# Minibinder substitutions against a PemK/MazF family toxin

The target is a type II toxin-antitoxin system PemK/MazF family toxin from Alphaproteobacteria.

Target sequence: MTGYDRYDVLTALFPFVDIPQRKPRPILVLSTAAFNAAHGHLIAAMITTGAGSRWPSDHAIADLAAAGLQHPSVIRWKLFTLGFGQIGRRIGALAEAERHAVRARLDAILYGAPEATAPAHPGARAQPEDP

Starting binder: DEDETLEGLNADLINLLYYLYQRLDEKDEKELSKIADIIFRLLKKGNFEKMLIYFKKLISFIRKHGIKLGKKQRRMIRRIRRVIRRRIAQ

Predicted complex (target, then binder):
Amino acid sequence: MTGYDRYDVLTALFPFVDIPQRKPRPILVLSTAAFNAAHGHLIAAMITTGAGSRWPSDHAIADLAAAGLQHPSVIRWKLFTLGFGQIGRRIGALAEAERHAVRARLDAILYGAPEATAPAHPGARAQPEDP
Amino acid sequence: DEDETLEGLNADLINLLYYLYQRLDEKDEKELSKIADIIFRLLKKGNFEKMLIYFKKLISFIRKHGIKLGKKQRRMIRRIRRVIRRRIAQ
């Protein structure tokens, strides 16, 4: 069983067909083990040192050792699907302490921030609207 | 053995190259990338005779740049060479 699961950090070749250089890079698995095993593919985010432009949504990886990384790195929200034939091996995993923040960032990117169910301001007339 | 399949060969190459890139400056990365690109092209074409030649160039590159190899990397290199030679013999 391949065993790739959400939050695994893998070495992989990026799926850019026009790049002549075959430099492996770290990726963060976002899709579940069940999805991955069923399809022989996984959904992932780029991990990069952030050289060049910065993205406001980058997540700076706090525990590099847990992730198997040697250099300051960020999760950049360039998402892609990757077949198992492009994967080297698992080098670590995103530390447990970081997973909530990373999941919340992904959810906000894809679905927007969760709506608050509490009153918006203290002086407003209560409007008993349930979300 | 899963590690001695073409899929295992490909995974070993990817992981070995990742190890090597972590230990090079930008100038030397460009040299490594040229060798790697050729190796992956030859693998895709199934040209294992030429692939062995370029794998030997990769080993020479490692030696030239003084890159230290651990047990894991030496095992990967042995596996890669064995799989390539087996495919040539077929």

All structures and outcomes here are computational predictions, untested by experiment.

## M51->A

The binder is altered by M51->A, and its predicted grip stays about the same. Neither side chain at this helix 3 position makes steady contact with the target. Binder S33 loses a hydrogen bond to target Q21, and binder F40 leaves target R22, at no apparent cost. The starting design remains the template, the best design so far, on which each candidate is built.

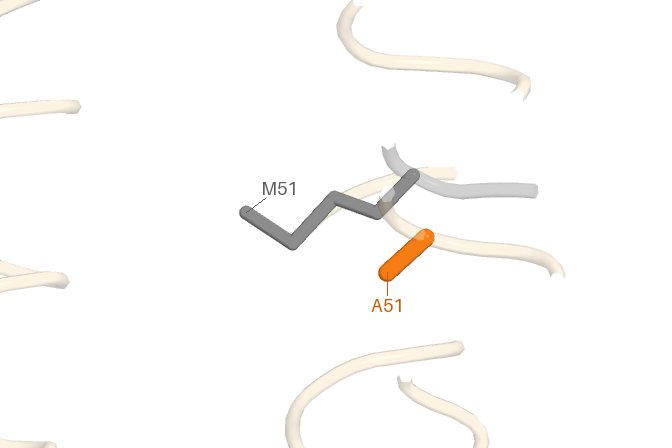
M51->A, with the old side chain gray and the new one orange; target residues, blue in close-ups, are too distant to appear. Throughout, dashed lines are the polar contacts of just the one model drawn; the text counts only contacts that most of the models share.

## A11->G/Y21->M/Q22->L/E29->D

Computed against the template, A11->G/Y21->M/Q22->L/E29->D is strongly negative for binding, and no reliable pose emerges. In the template, binder A11 rests on target G88, Y21 lies against target K23 and P24, Q22 grazes target Q70 and H71, and E29 forms a salt bridge with target K23. Glycine may destabilize helix 1 and aspartate may shorten the salt bridge's reach, but the effects cannot be separated.

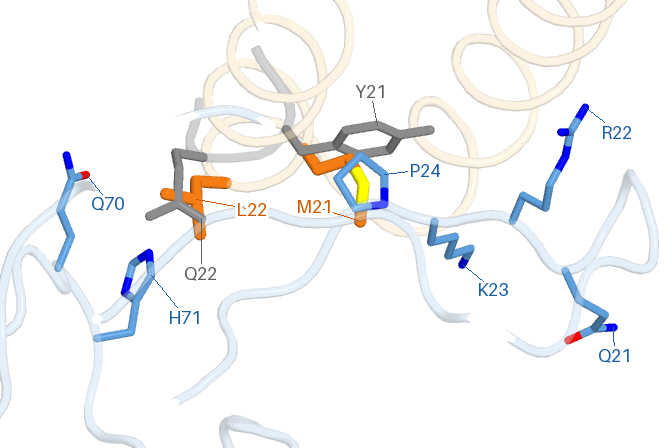
Y21->M and Q22->L beside target Q21 to P24, Q70 and H71.

## I14->A/Y18->L/E29->D/R79->K

The binder bearing I14->A/Y18->L/E29->D/R79->K is predicted to engage the target far less tightly, with no dependable placement. On helix 1, I14 normally covers target L13, P24, Q86 and G88, while Y18 covers target T11, P24 and I91. Shrinking both plausibly hollows out the interface, although the shorter acid at 29 could contribute. Lysine at 79 keeps the positive charge that sat near target R89.

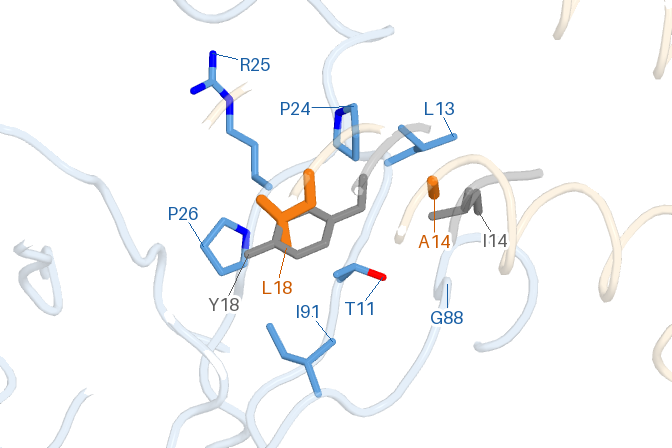
Y18->L and I14->A among target T11, L13, P24, P26, G88 and I91.

## F40->L

With F40->L, predicted binding gets much better. In helix 2, phenylalanine sat against target L13 and R22, whereas leucine only brushes L13, so local contacts do not explain the gain. Elsewhere, three binder residues take hold of target R89: D3 by a salt bridge, G8 by a backbone hydrogen bond and A11 by packing. Perhaps the smaller side chain lets helix 1 settle more closely. This candidate becomes the template.

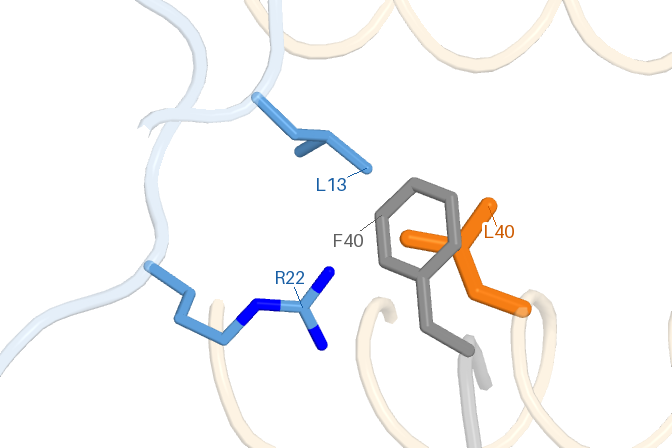
F40->L beside target L13 and R22.

## A11->Q/D12->H/N15->Q/R79->Y

A11->Q/D12->H/N15->Q/R79->Y is estimated to diminish binding greatly. Glutamine at 15 preserves the hydrogen bond to target T11 and the packing on target R89, and tyrosine at 79 removes a like charge near R89. However, histidine gives up the salt bridge from binder D12 to R89, and glutamine at 11 makes only glancing contacts where alanine fitted snugly. Binder D3 and G8 also release R89, suggesting that this arginine's partners matter.

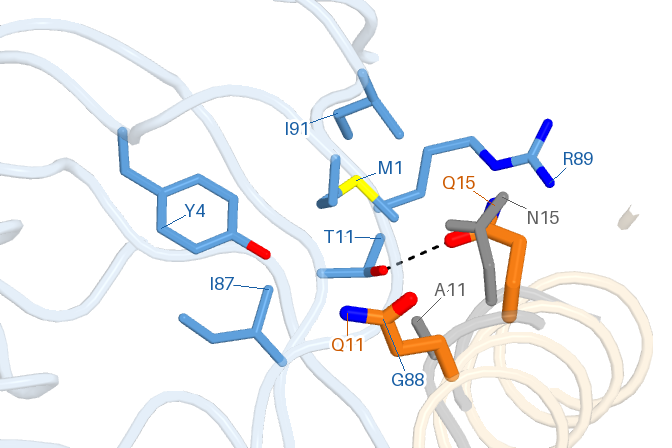
N15->Q and A11->Q near target M1, T11, G88, R89 and I91.

## E7->L

Introducing E7->L loosens the predicted grip. The helix 1 glutamate had no lasting contact, and leucine now leans on target M1. Meanwhile, binder G8 loses its backbone hydrogen bond to target R89, which may outweigh the added nonpolar contact.

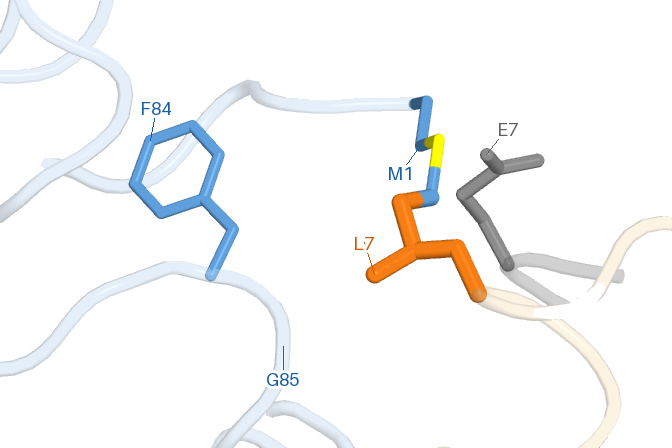
E7->L near target M1, F84 and G85.

## Y18->Q

The computed effect of Y18->Q is strongly negative for binding, leaving no credible pose. The template's tyrosine spreads across target T11, P24, R25, P26 and I91. A smaller, flexible, polar glutamine probably cannot replace a broad ring on this largely nonpolar patch.

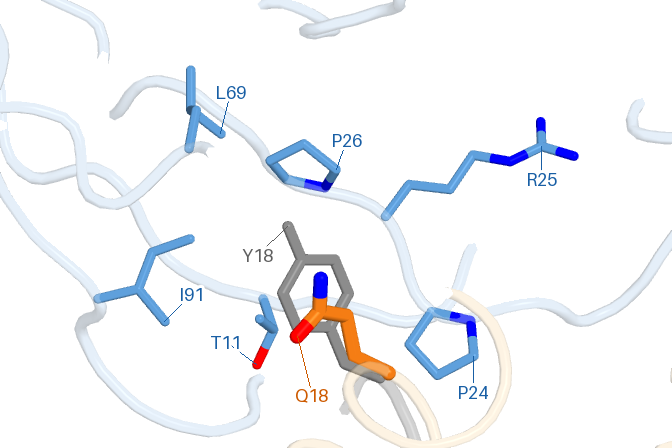
Y18->Q among target T11, P24, R25, P26, L69 and I91.

## A11->D/I14->D/N15->R/E29->R

The candidate carrying A11->D/I14->D/N15->R/E29->R is expected to engage far less tightly than the template, and its placement is uncertain. Aspartates replace two closely packed nonpolar side chains, and burying charge is costly. The arginines introduce positive charge where binder N15 met target R89 and E29 paired with target K23. Any of these could be responsible.

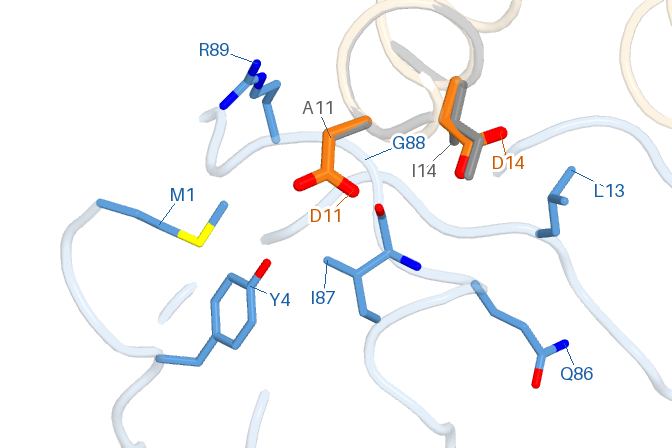
I14->D and A11->D, with the variant laid onto the earlier pose, near target L13 and Q86 to R89.

## K56->R

For K56->R, predicted binding stays about where it was. Both side chains are positive, and neither holds on to the target from this helix 3 position. The template is retained.

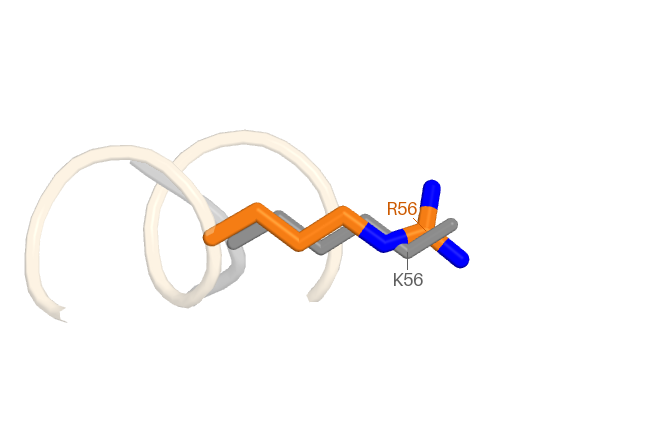
K56->R, with no target residue near enough to draw.

## E2->M

E2->M is estimated to leave binding essentially unchanged. Glutamate in the binder's opening loop only skimmed target M1, and methionine finds no regular partner, so little is at stake.

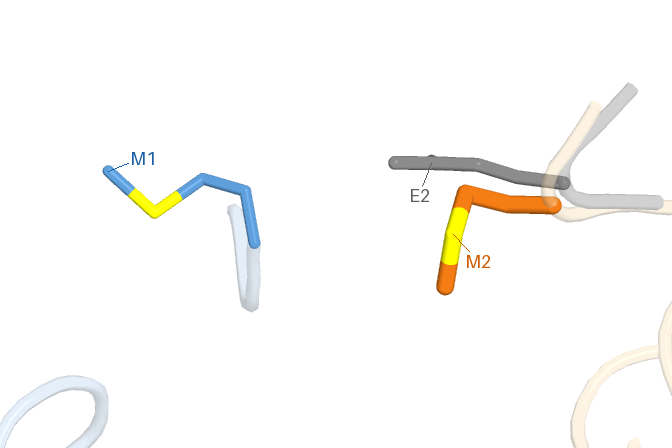
E2->M beside target M1.

## S33->H

Altering the binder by S33->H keeps its modelled grip much as it was. This helix 2 position trades a faint contact with target Q21 for one with target R22, as befits the edge of an interface.

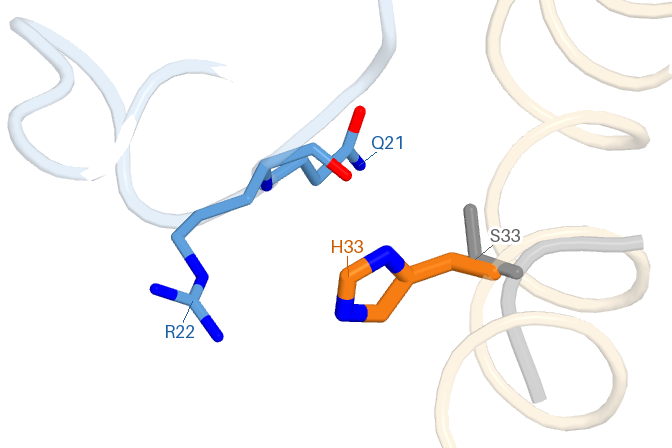
S33->H near target Q21 and R22.

## E2->I/D3->Y/L17->V/Y21->V

Relative to the template, E2->I/D3->Y/L17->V/Y21->V computes as strongly negative for binding. Isoleucine packs against target M1, and valine at 17 still reaches target P24. But tyrosine at 3 replaces a salt bridge to target R89 with packing alone, and valine at 21 loses target P24 and scarcely meets K23. Either loss could matter, as could valine's modest helix propensity.

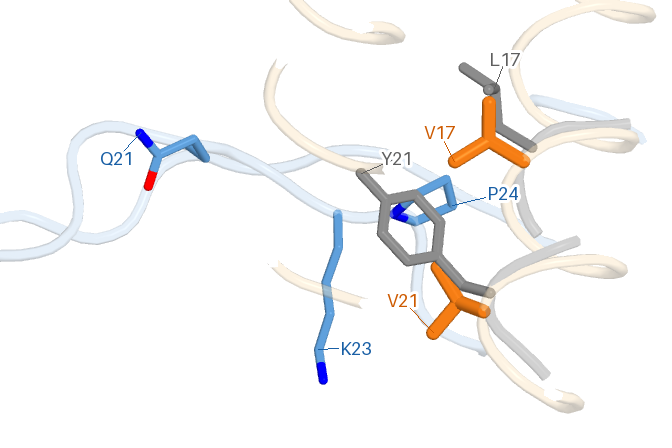
Y21->V and L17->V beside target Q21, K23 and P24.

## E2->M/E7->L/R41->K/K71->R

The binder with E2->M/E7->L/R41->K/K71->R is predicted to hold the target much less tightly. None of the new side chains makes steady contact, yet binder D3, G8 and A11 all lose target R89. E7->L was unfavorable alone, but the contacts do not explain the larger drop here.

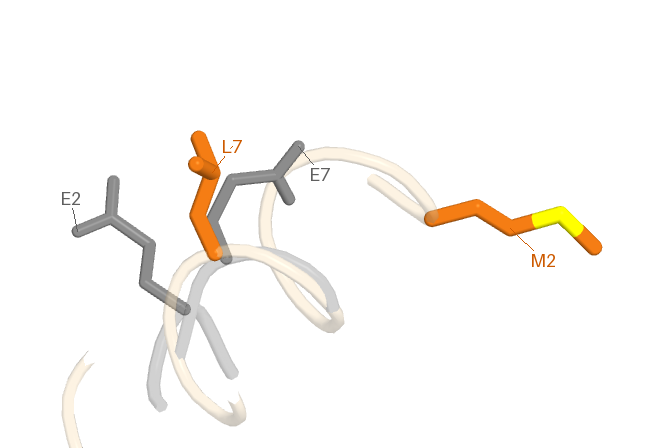
E2->M and E7->L, with the old binder laid onto the new pose and no target residue near enough to draw.

## D12->Q

With D12->Q, predicted binding gets much worse. Neutral glutamine cannot keep the aspartate's salt bridge to target R89, and binder D3, G8 and A11 let go as well. New contacts from binder N15 to target G88 and the R89 backbone do not compensate. This single substitution suggests that D12 holds the arginine in place for its other partners.

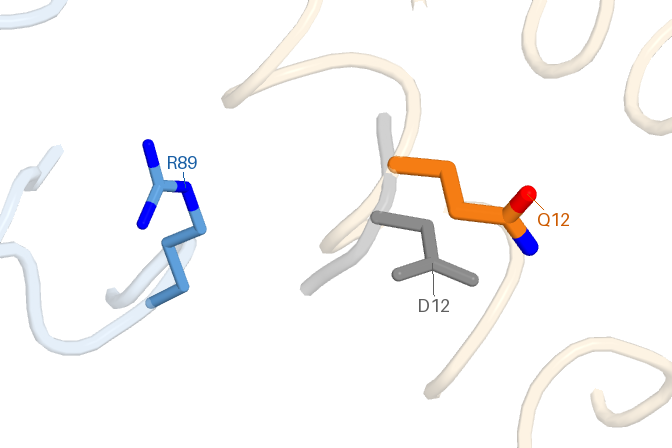
D12->Q beside target R89.

## E2->D/S33->D/K34->E/M76->I

E2->D/S33->D/K34->E/M76->I is estimated to reduce binding sharply. Aspartate at 33 packs against target Q21, while the other new residues have no stable contacts. Binder L40 gains packing on target L13, but D3, G8 and A11 again lose target R89. How the substitutions cause this is unclear.

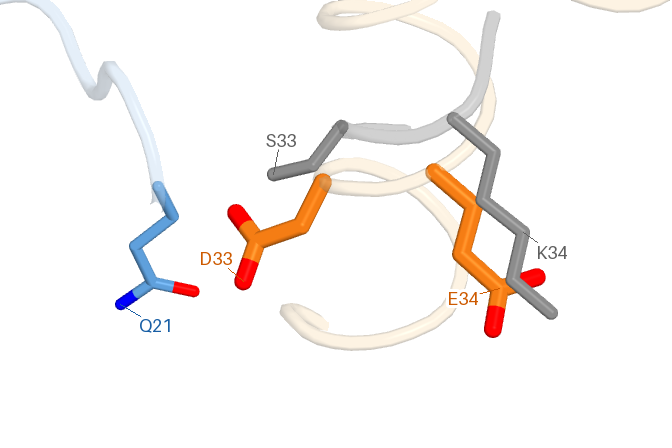
S33->D and K34->E, with target Q21.

## N10->D

Making N10->D greatly loosens the predicted grip. The helix 1 asparagine hydrogen-bonds to the backbone of target G85, whereas aspartate forms a salt bridge with target R89 in a different pose. Aspartate lacks the amide's hydrogen bond donor, which may help set the template's alignment. A new salt bridge need not be an improvement.

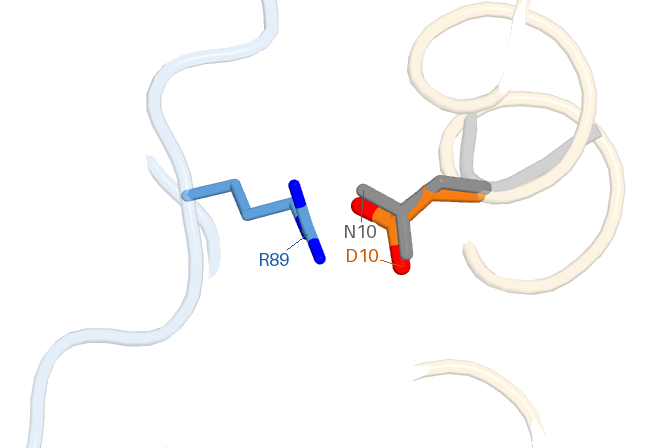
N10->D and target R89, with the old binder laid onto the new pose.

## L17->E

The computed outcome of L17->E is roughly flat for binding. Glutamate packs on target P24 as leucine did, presumably through its methylene groups, and binder D37 gains a salt bridge with target R22. This helix 1 position tolerates charge, but the template stands.

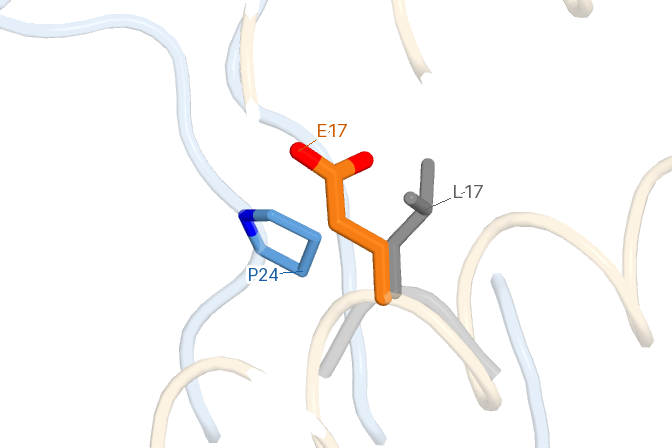
L17->E against target P24.

## Y18->L

The binder bearing Y18->L is predicted to engage far less tightly, without a trustworthy pose. Leucine is nonpolar yet fares poorly, as glutamine did. The patch spanning target T11, P24 to P26 and I91 therefore seems to need more than hydrophobicity, perhaps tyrosine's reach and flat ring.

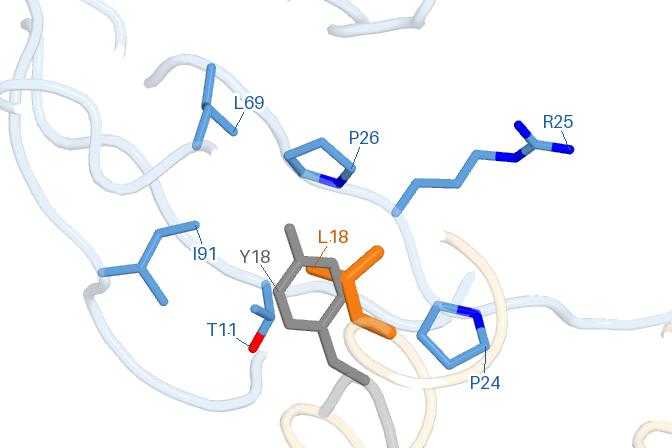
Y18->L among target T11, P24, R25, P26, L69 and I91.

## E7->L/N15->T/K45->E/M76->F

With E7->L/N15->T/K45->E/M76->F, predicted binding gets better. Threonine keeps asparagine's contacts with target T11 and R89 and adds a hydrogen bond to the R89 backbone. From helix 4, phenylalanine packs on R89, which methionine did not reach. Leucine now meets target F84, while position 45 stays off the interface. No one substitution can take the credit, and E7->L alone was unfavorable, so context appears to matter. This candidate becomes the template.

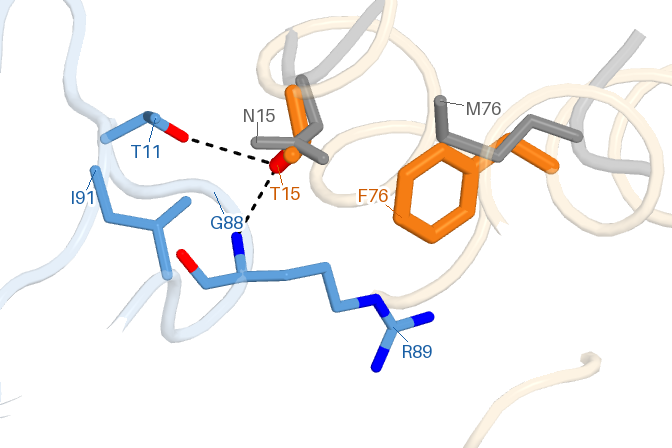
N15->T and M76->F near target T11, G88, R89 and I91.

## The resulting design

The best design overall carries E7->L/N15->T/F40->L/K45->E/M76->F. It is predicted to bind far better than the starting design, with a confidently modelled interface.

Final binder: DEDETLLGLNADLITLLYYLYQRLDEKDEKELSKIADIILRLLKEGNFEKMLIYFKKLISFIRKHGIKLGKKQRRFIRRIRRVIRRRIAQ

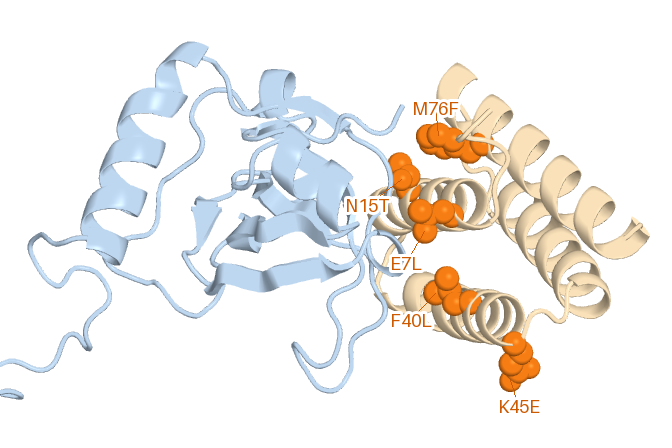
The final complex, with the target pale blue, the binder pale orange and side chains that differ from the start as orange spheres.

## What this target wants

The predictions favor a binder whose helix 1 carries the interface and whose side chains surround target R89. That means acids at binder positions 3 and especially 12, the backbone hydrogen bond from G8, and a small residue at 11. T15 and F76 add contacts there, though they were tested only in combination.

Binder position 18 favors tyrosine over target T11, P24 and I91, and position 10 favors asparagine facing the target G85 backbone. Leucine is preferred to phenylalanine at 40. Nonpolar I14, aromatic Y21 and acidic E29 also look worth keeping, although none was changed alone. Positions 2, 17, 33, 51 and 56 tolerate the single substitutions tried.

The predictions argue against shrinking Y18, neutralizing D12, placing an acid at 10, or accepting a new contact at the expense of the network around target R89.